Designing a minibinder against a Gemmiger recombinase

The target is a recombinase family protein from Gemmiger, and the sequence used here may be a single domain of it. The site combines strands, helices and the loops between them. The binder is a 68-residue miniprotein with three helices and a loop at either end.

Target sequence: MIVVECLYTSNEIEEETILREQQKRCLAAAASYGWAVRREVFEPLQLSARGMDDRTGIQTILDDVCNRRFDLLMIASMDRLSYDKEEVKAFLAEMGLNGISIFNVGSNTVTLASGWDLMAFIRQMISPENGGDAQ

Starting binder sequence: SPKLVGFSEEQQLVTDEFIEFAIKAKGGKKQLSEKEFDQIKKDFYKGLNKKQKEIFEELKHYRAPLYQ

The predicted pose of the binder on its target:
């Protein structure tokens, strides 16, 4: 079972549609692939426009990264992480150290975490977790 | 299936076919042992043409590069 966390951000003040659209796309993709959504983080412009250290939403995700609580970060595009390229590099470095991959819902692509074994990823993806399915 | 960043069309095709094959071979089992997964890889390999066998051998040992 692949466990995911989703980050939804706005770059505009009229943000409800933007955030909702990202959520719909991410949840539809997760459902299509059978991925379990552990956490959804919404960052309106007031948060997403800050430096990464002050974005409490992405910092919650980063804490989960450092503790290896999920497998895959779902985002609409790479620029949803930060406008600052050095912040993006630092965040991606932390994800790579902890084996967290990225799903870009805009392009429908996975970037495997640095050093990840493709076959281990596939084995995990096709193996449903036993967790008391709520049928 | 999602597309894997950095994969050629041929690598992606072989990967997608393997995933489909492995899902069918797994059946209703909740978990696959390493031995069972190794056998699935061997069974899939046998059905490939020469070009695809070379691609699958690379994919079996694929490790993702650093994030960029």
């Amino acid at each position: 079972m692949i466990v995911v966390e989703c980050l939804y951000t706005s770059n505009e003040i009229e943000e409800e549609t933007i955030l909702r659209e990202q959520q719909k796309r991410c949840l539809a993709a997760a459902a299509s692939y059978g991925w379990a959504v552990r956490r959804e983080v919404f960052e309106p412009l007031q948060l997403s426009a800050r430096g990464m250290d002050d974005r409490t939403g992405i910092q919650t995700i980063l804490d989960d990264v450092c503790n290896r609580r999920f497998d895959l970060l779902m985002i609409a595009s790479m620029d949803r992480l930060s406008y600052d390229k050095e912040e993006v590099k630092a965040f991606l470095a932390e994800m790579g150290l902890n084996g967290i991959s990225i799903f870009n819902v805009g392009s429908n692509t996975v970037t495997l975490a640095s050093g990840w074994d493709l076959m281990a990823f596939i084995r995990q993806m096709i193996s449903p977790e036993n967790g008391g399915d709520a049928q | 299936s999602p597309k894997l960043v950095g994969f050629s069309e041929e690598q992606q095709l072989v990967t997608d076919e393997f995933i489909e094959f492995a899902i069918k071979a797994k059946g209703g089992k909740k978990q696959l042992s390493e031995k069972e997964f190794d056998q699935i890889k061997k069974d899939f390999y046998k059905g490939l043409n020469k070009k695809q066998k070379e691609i699958f051998e690379e994919l079996k040992h694929y490790r993702a590069p650093l994030y960029q």

On the target, the site includes a strand from N108 to T111, the loop that follows it, and a helix running from L118 to I126. All structures and outcomes here are computed predictions, and none has been checked by experiment. Every swap is made in the binder, and each trial is compared with the best design so far, initially the starting sequence.

1. What happens with S to Y at position 1 and P to S at position 2, at the tip of the binder's opening loop? Predicted affinity is far lower, and both swaps are dropped. Binder P2 originally rests against target Y33, W35, F103 and V110, while S1 only grazes the surface. The variant cannot be placed reliably, so its contacts are unknown. A small polar serine plausibly suits this aromatic patch poorly, though the bulky tyrosine may share the blame.

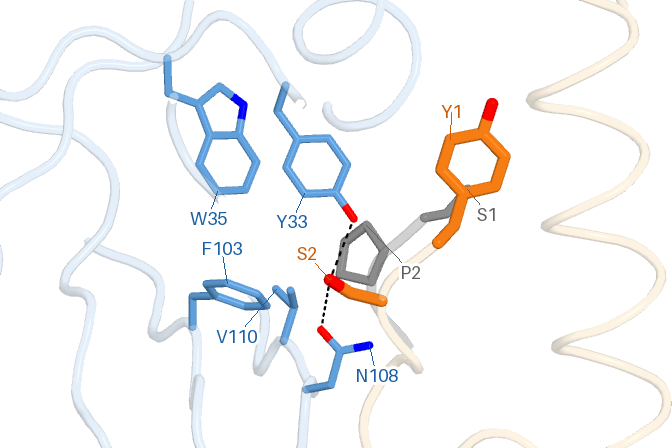
S to Y at position 1 and P to S at position 2 near target Y33, W35, F103 and V110, with old side chains gray, new ones orange and target residues blue. Dashes in these pictures mark polar contacts in a single prediction; the discussion ignores those that don't recur across predictions.

2. How does the binder fare with P to H at position 2 and Y to T at position 67, in its two terminal loops? It is expected to be a weaker binder and is set aside. Binder H2 hydrogen-bonds to target Y33 but loses W35. At the other end, Y67 lies against target L92, G96 and T111 to A113 and hydrogen-bonds to the I100 backbone, whereas T67 makes no lasting contact. Threonine is probably too short to replace the ring.

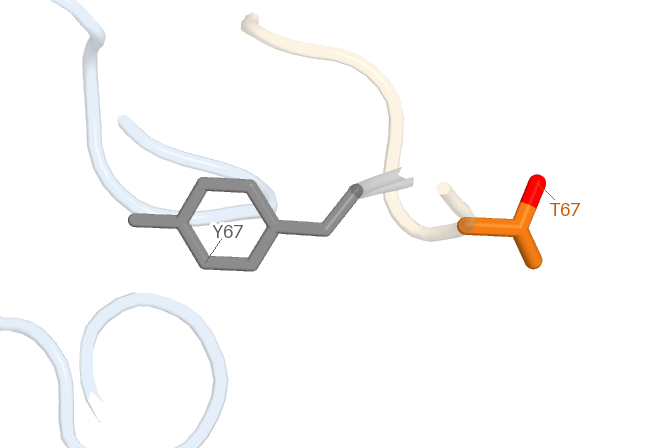
Y to T at position 67, with the old binder laid onto the new pose and no target residue near enough to draw.

3. What comes of I to Y at position 19, in helix 1, and A to W at position 64, in the closing loop? The pair underperforms in silico and is discarded. Binder position 19 shifts from target I122 and M125 to M125 and I126. W64 keeps the alanine's contact with target L112 and its backbone hydrogen bond to W116, but loses the one to G115. Either large ring may disturb a fit that suits a smaller side chain.

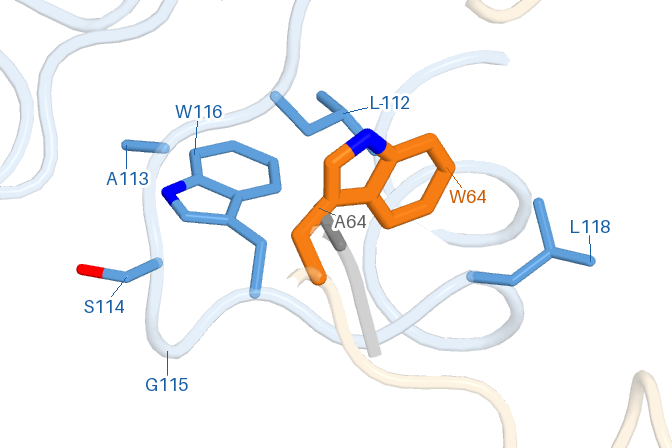
A to W at position 64, beside target L112, G115 and W116.

4. What about P to I at position 2 and E to L at position 34, in helix 2? The combination is predicted to be advantageous and becomes the best design so far. Binder I2 keeps the proline's partners and adds target M125, while neighbouring L4 gains target L112 and L118. L34 settles against target R123, which the glutamate hardly reaches. Both swaps plausibly bury more nonpolar surface, but this trial cannot divide the credit.

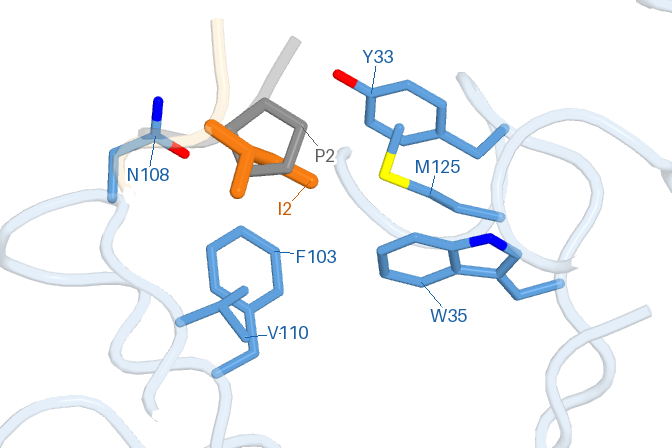
P to I at position 2, among target Y33, W35, F103, V110 and M125.

5. What is the effect of I to M at position 2 and L to G at position 59, in helix 3? Predicted affinity is essentially unchanged, so the best design so far stands. Binder M2 gives up target W35 but reaches N108 and F121. G59 loses most of the leucine's contact with target L118, and binder Y62 also lets go of L118. Methionine seems to suit the hydrophobic patch, although a gain there could be masking a loss at position 59.

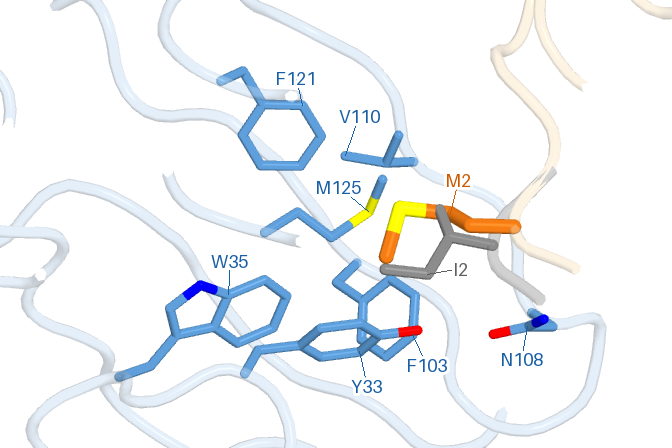
I to M at position 2, near target W35, F103, V110, F121 and M125.

6. What follows from I to P at position 2 and K to E at position 30, in the loop after helix 1? This is expected to be a much weaker binder, and neither swap stays. Binder P2 loses target W35, S1 loses its hydrogen bond to target N108, and L4 leaves L118. K30 lies against target G131, whereas E30 only brushes P128. Proline may hold the opening loop less favorably, and glutamate may be repelled by nearby target E129 and D133.

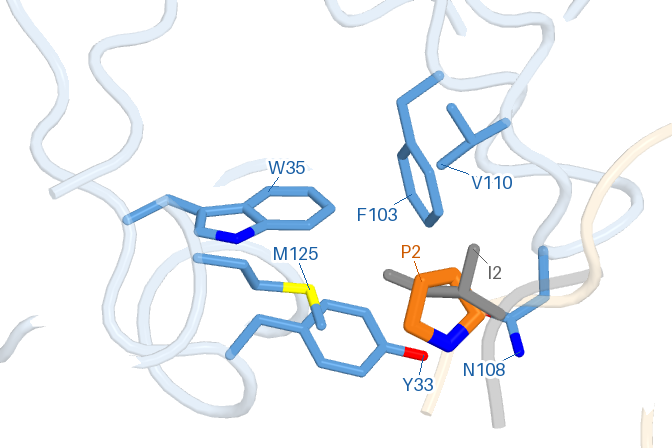
I to P at position 2, facing target Y33, W35, F103, V110 and M125.

7. How do K to M at position 30 and L to N at position 59 work out? Predicted affinity is lower, and the pair is rejected. Binder M30 keeps target G131 and adds N130, while N59 still meets L118, so the contacts offer no clear explanation. A polar amide beside a leucine could be costly, as could losing a positive charge near the target's acidic tail. Trial 5 cautions against treating the binder's L59 as essential.

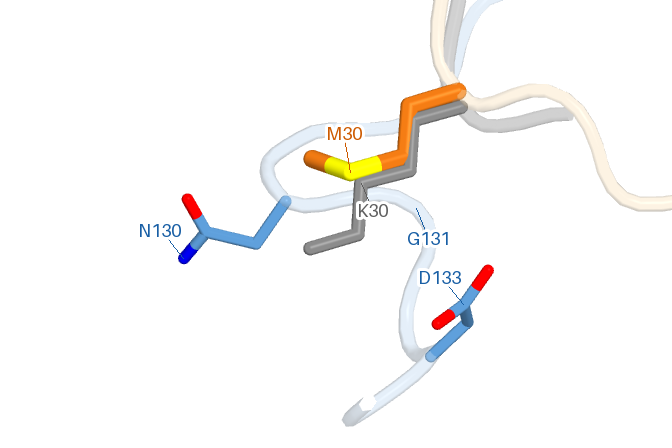
K to M at position 30, near target N130, G131 and D133.

8. What happens with L to V at position 4, in the opening loop, and Q to V at position 31, in the loop after helix 1? The variant outperforms in silico, and both swaps are carried forward. Binder V4 keeps target V110 and L112 but no longer reaches L118. Position 31 goes from grazing target S127 to having no stable partner. The contacts do not explain the gain, although valine's preference for extended backbones may help the opening loop lie along the target strand.

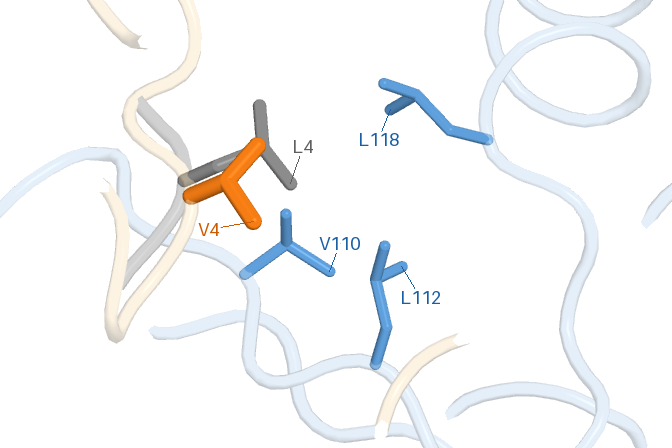
L to V at position 4, beside target V110, L112 and L118.

9. What results from I to L at position 19, L to M at position 32, just before helix 2, and F to I at position 37, within it? The set is predicted to be severely damaging and is dropped. Binder L19 loses target I122. M32 leaves target R123 and I126 for S127, and I37 retains R123 but loses the phenylalanine's contacts with M119 and I122. Together the swaps appear to uncover the hydrophobic face of the target helix.

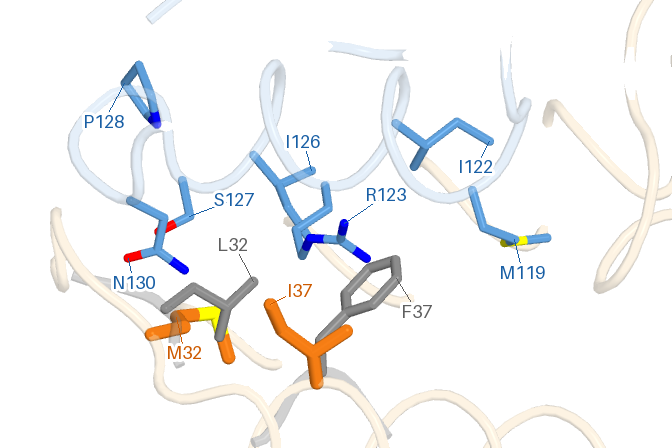
L to M at position 32 and F to I at position 37, along target M119, I122, R123, I126 and S127.

10. What about I to E at position 23, in helix 1, K to E at position 60, in helix 3, and L to P at position 66, in the closing loop? Predicted affinity is higher, making this the best design so far. Binder E23 still touches target I126, and E60 meets M119 more closely than the lysine does. P66 gives up target G96, but Y67 gains A113 and a hydrogen bond to the T111 backbone. Binder K26 also bonds to the backbone of target I126. Proline may steady the loop and help seat Y67, though no swap is tested alone.

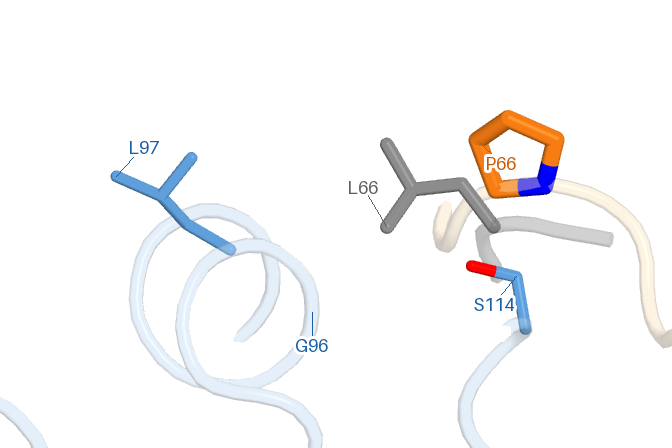
L to P at position 66, near target G96, L97 and S114.

11. What comes of K to V at position 3, in the opening loop, and L to E at position 34? The pair is predicted to be tolerated, with no real gain, and is not kept. Binder V3 preserves the lysine's backbone hydrogen bonds to target N108 and V110 and its contact with T109, so position 3 probably works mainly through its backbone. E34 largely withdraws from target R123. That this passes unnoticed hints that position 2 matters more in trial 4.

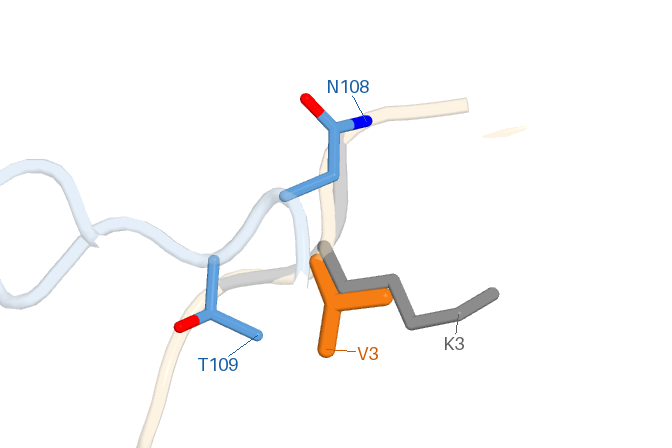
K to V at position 3, alongside target N108 and T109.

12. How does the binder respond to L to G at position 32, E to M at position 60 and A to M at position 64? It underperforms badly in silico, and all three swaps are discarded. Binder G32 loses target I126 and the backbone hydrogen bond to R123, and M60 scarcely reaches M119. M64 adds target A113, but Y67 loses M95 and G96. Glycine removes a hydrophobic side chain and loosens the loop, making it a likely contributor.

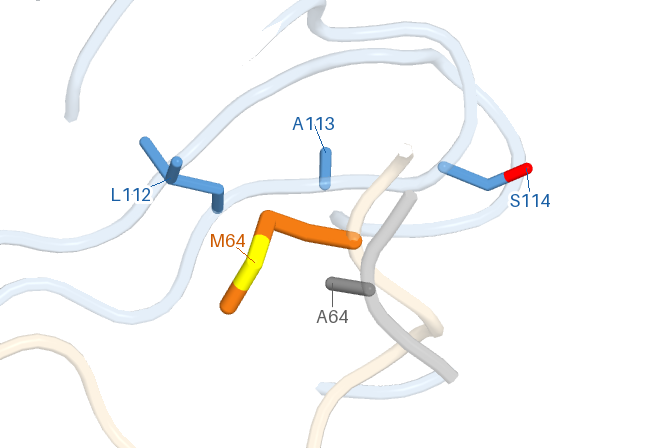
A to M at position 64, beside target L112, A113 and S114.

13. What is the effect of S to I at position 33, just before helix 2, A to Q at position 64 and Y to V at position 67? The result is expected to be a weaker binder and is not adopted. Binder position 33 only skims target R123 either way, while Q64 extends from L112 to A113, S114 and G115. V67 touches only target A93, giving up the tyrosine's contacts around L92 and M95 and its hydrogen bonds to I100 and T111. As in trial 2, a short side chain seems unable to fill this space.

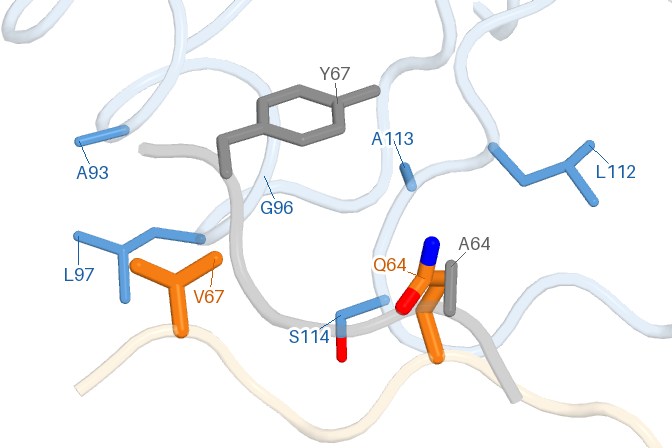
Y to V at position 67 and A to Q at position 64 near target A93, G96, L112 and A113, with the old binder laid onto the new pose.

14. What happens with E to L at position 60 and, in the closing loop, Y to I at position 62 and R to F at position 63? Predicted affinity is lower, so these swaps are left behind. Binder L60 keeps target M119, and I62 keeps L118 while adding a backbone hydrogen bond to it. F63 lies against target G115 and W116, where the arginine makes only glancing contact. These contacts do not account for the decline, though removing a positive charge near target D117 might contribute.

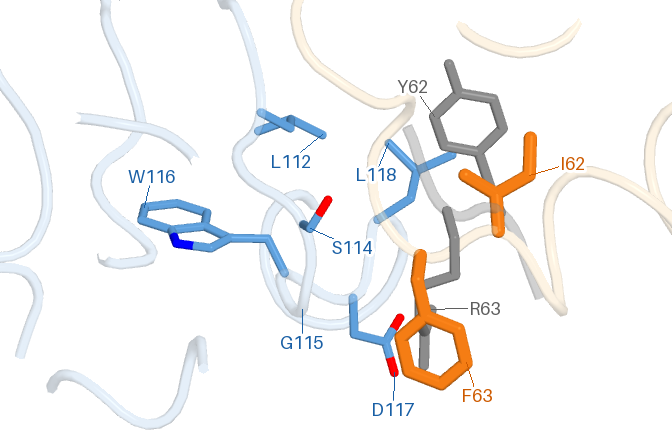
R to F at position 63 and Y to I at position 62, near target G115, W116, D117 and L118.

15. What follows from V to P at position 5, in the opening loop, and L to Q at position 32? The pair is predicted to be highly damaging and is rejected. Proline has no backbone NH to donate, and binder P5 loses the valine's hydrogen bond to target V110, touching only T109. Binder V4 also comes away from target V110 and L112. Q32 keeps the backbone bond to target R123 but loses I126. Strand pairing and helix coverage both suffer, and either could explain the drop.

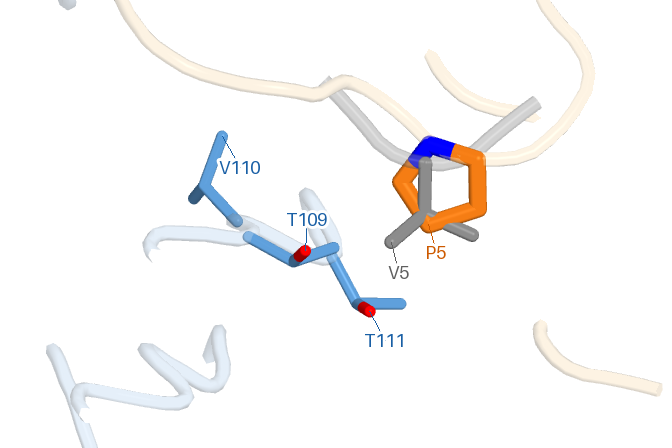
V to P at position 5, along target T109, V110 and T111.

16. What about I to P at position 2, V to L at position 4 and L to E at position 34, all returns to starting residues? This version is expected to be a weaker binder and is dropped. Binder P2 trades target F121 and M125 for Y33 and W35, L4 loses L112, and E34 hardly meets R123. The hydrogen bond from binder S1 to target N108 also disappears. Since E34 is tolerated in trial 11, the opening loop is the likelier source of the loss.

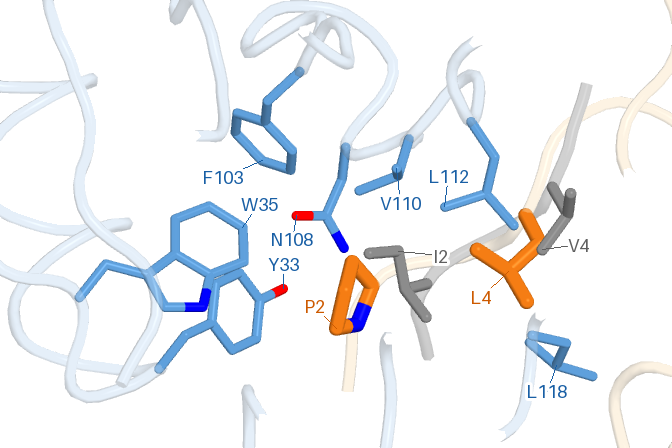
I to P at position 2 and V to L at position 4, near target Y33, W35, F103, V110 and L112.

17. How do E to D at position 23 and K to H at position 30 fare? They perform about equally with the best design so far in silico and are not kept. The shorter binder D23 only brushes target I126, while H30 rests against target E129, which the lysine merely grazes. These changes near the edge of the site may be minor, or they may offset each other.

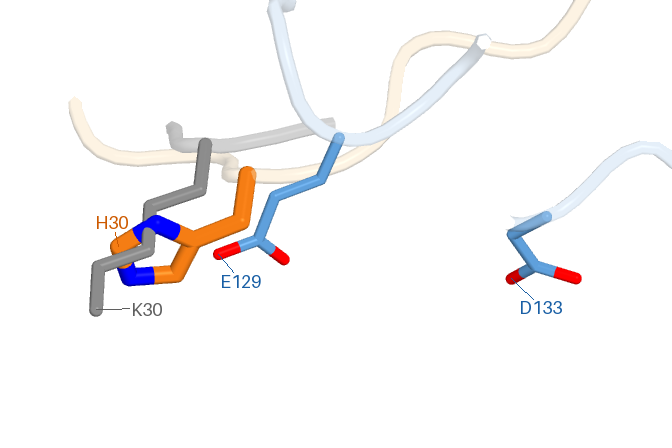
K to H at position 30, near target E129 and D133.

The overall best design is the one from trial 10, which also carries the swaps from trials 4 and 8. Its interface is confidently modelled, and its predicted affinity is far higher than that of the starting binder.

Final binder sequence: SIKVVGFSEEQQLVTDEFIEFAEKAKGGKKVLSLKEFDQIKKDFYKGLNKKQKEIFEELEHYRAPPYQ

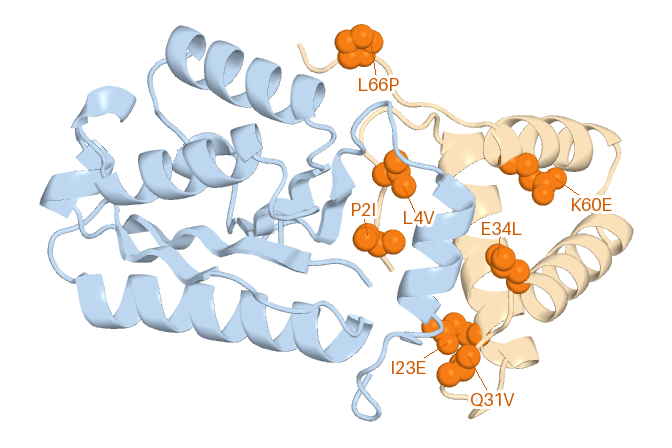
The final complex, with the target pale blue, the binder pale orange and side chains that differ from the start shown as orange spheres.

What does this target want from a binder? The predictions favor an extended opening loop whose backbone pairs with target N108 and V110 through binder positions 3 and 5. Position 2 does best with a sizeable nonpolar side chain, isoleucine or perhaps methionine, reaching target F103, V110, F121 and M125. Valine suits position 4, while position 3 accepts lysine or valine.

Along the target helix, the predictions favor hydrophobic cover for L118, M119, I122 and I126. Binder I19, L32 and F37 supply much of it, alongside F7, F18 and F56, which are never varied. Every trial that replaces L32 loses its contact with target I126 and fares far worse. In the closing loop, the favored residues are a small alanine at position 64 and a tyrosine at position 67, which combines a broad ring with hydrogen bonds to the target backbone. Binder positions 23 and 34 appear more forgiving.

The predictions argue against proline at positions 2 and 5, polar residues at position 2, smaller side chains at positions 37 and 67, added bulk at position 64 and possibly a negative charge at position 30. Because every trial combines swaps, each of these preferences is an inference.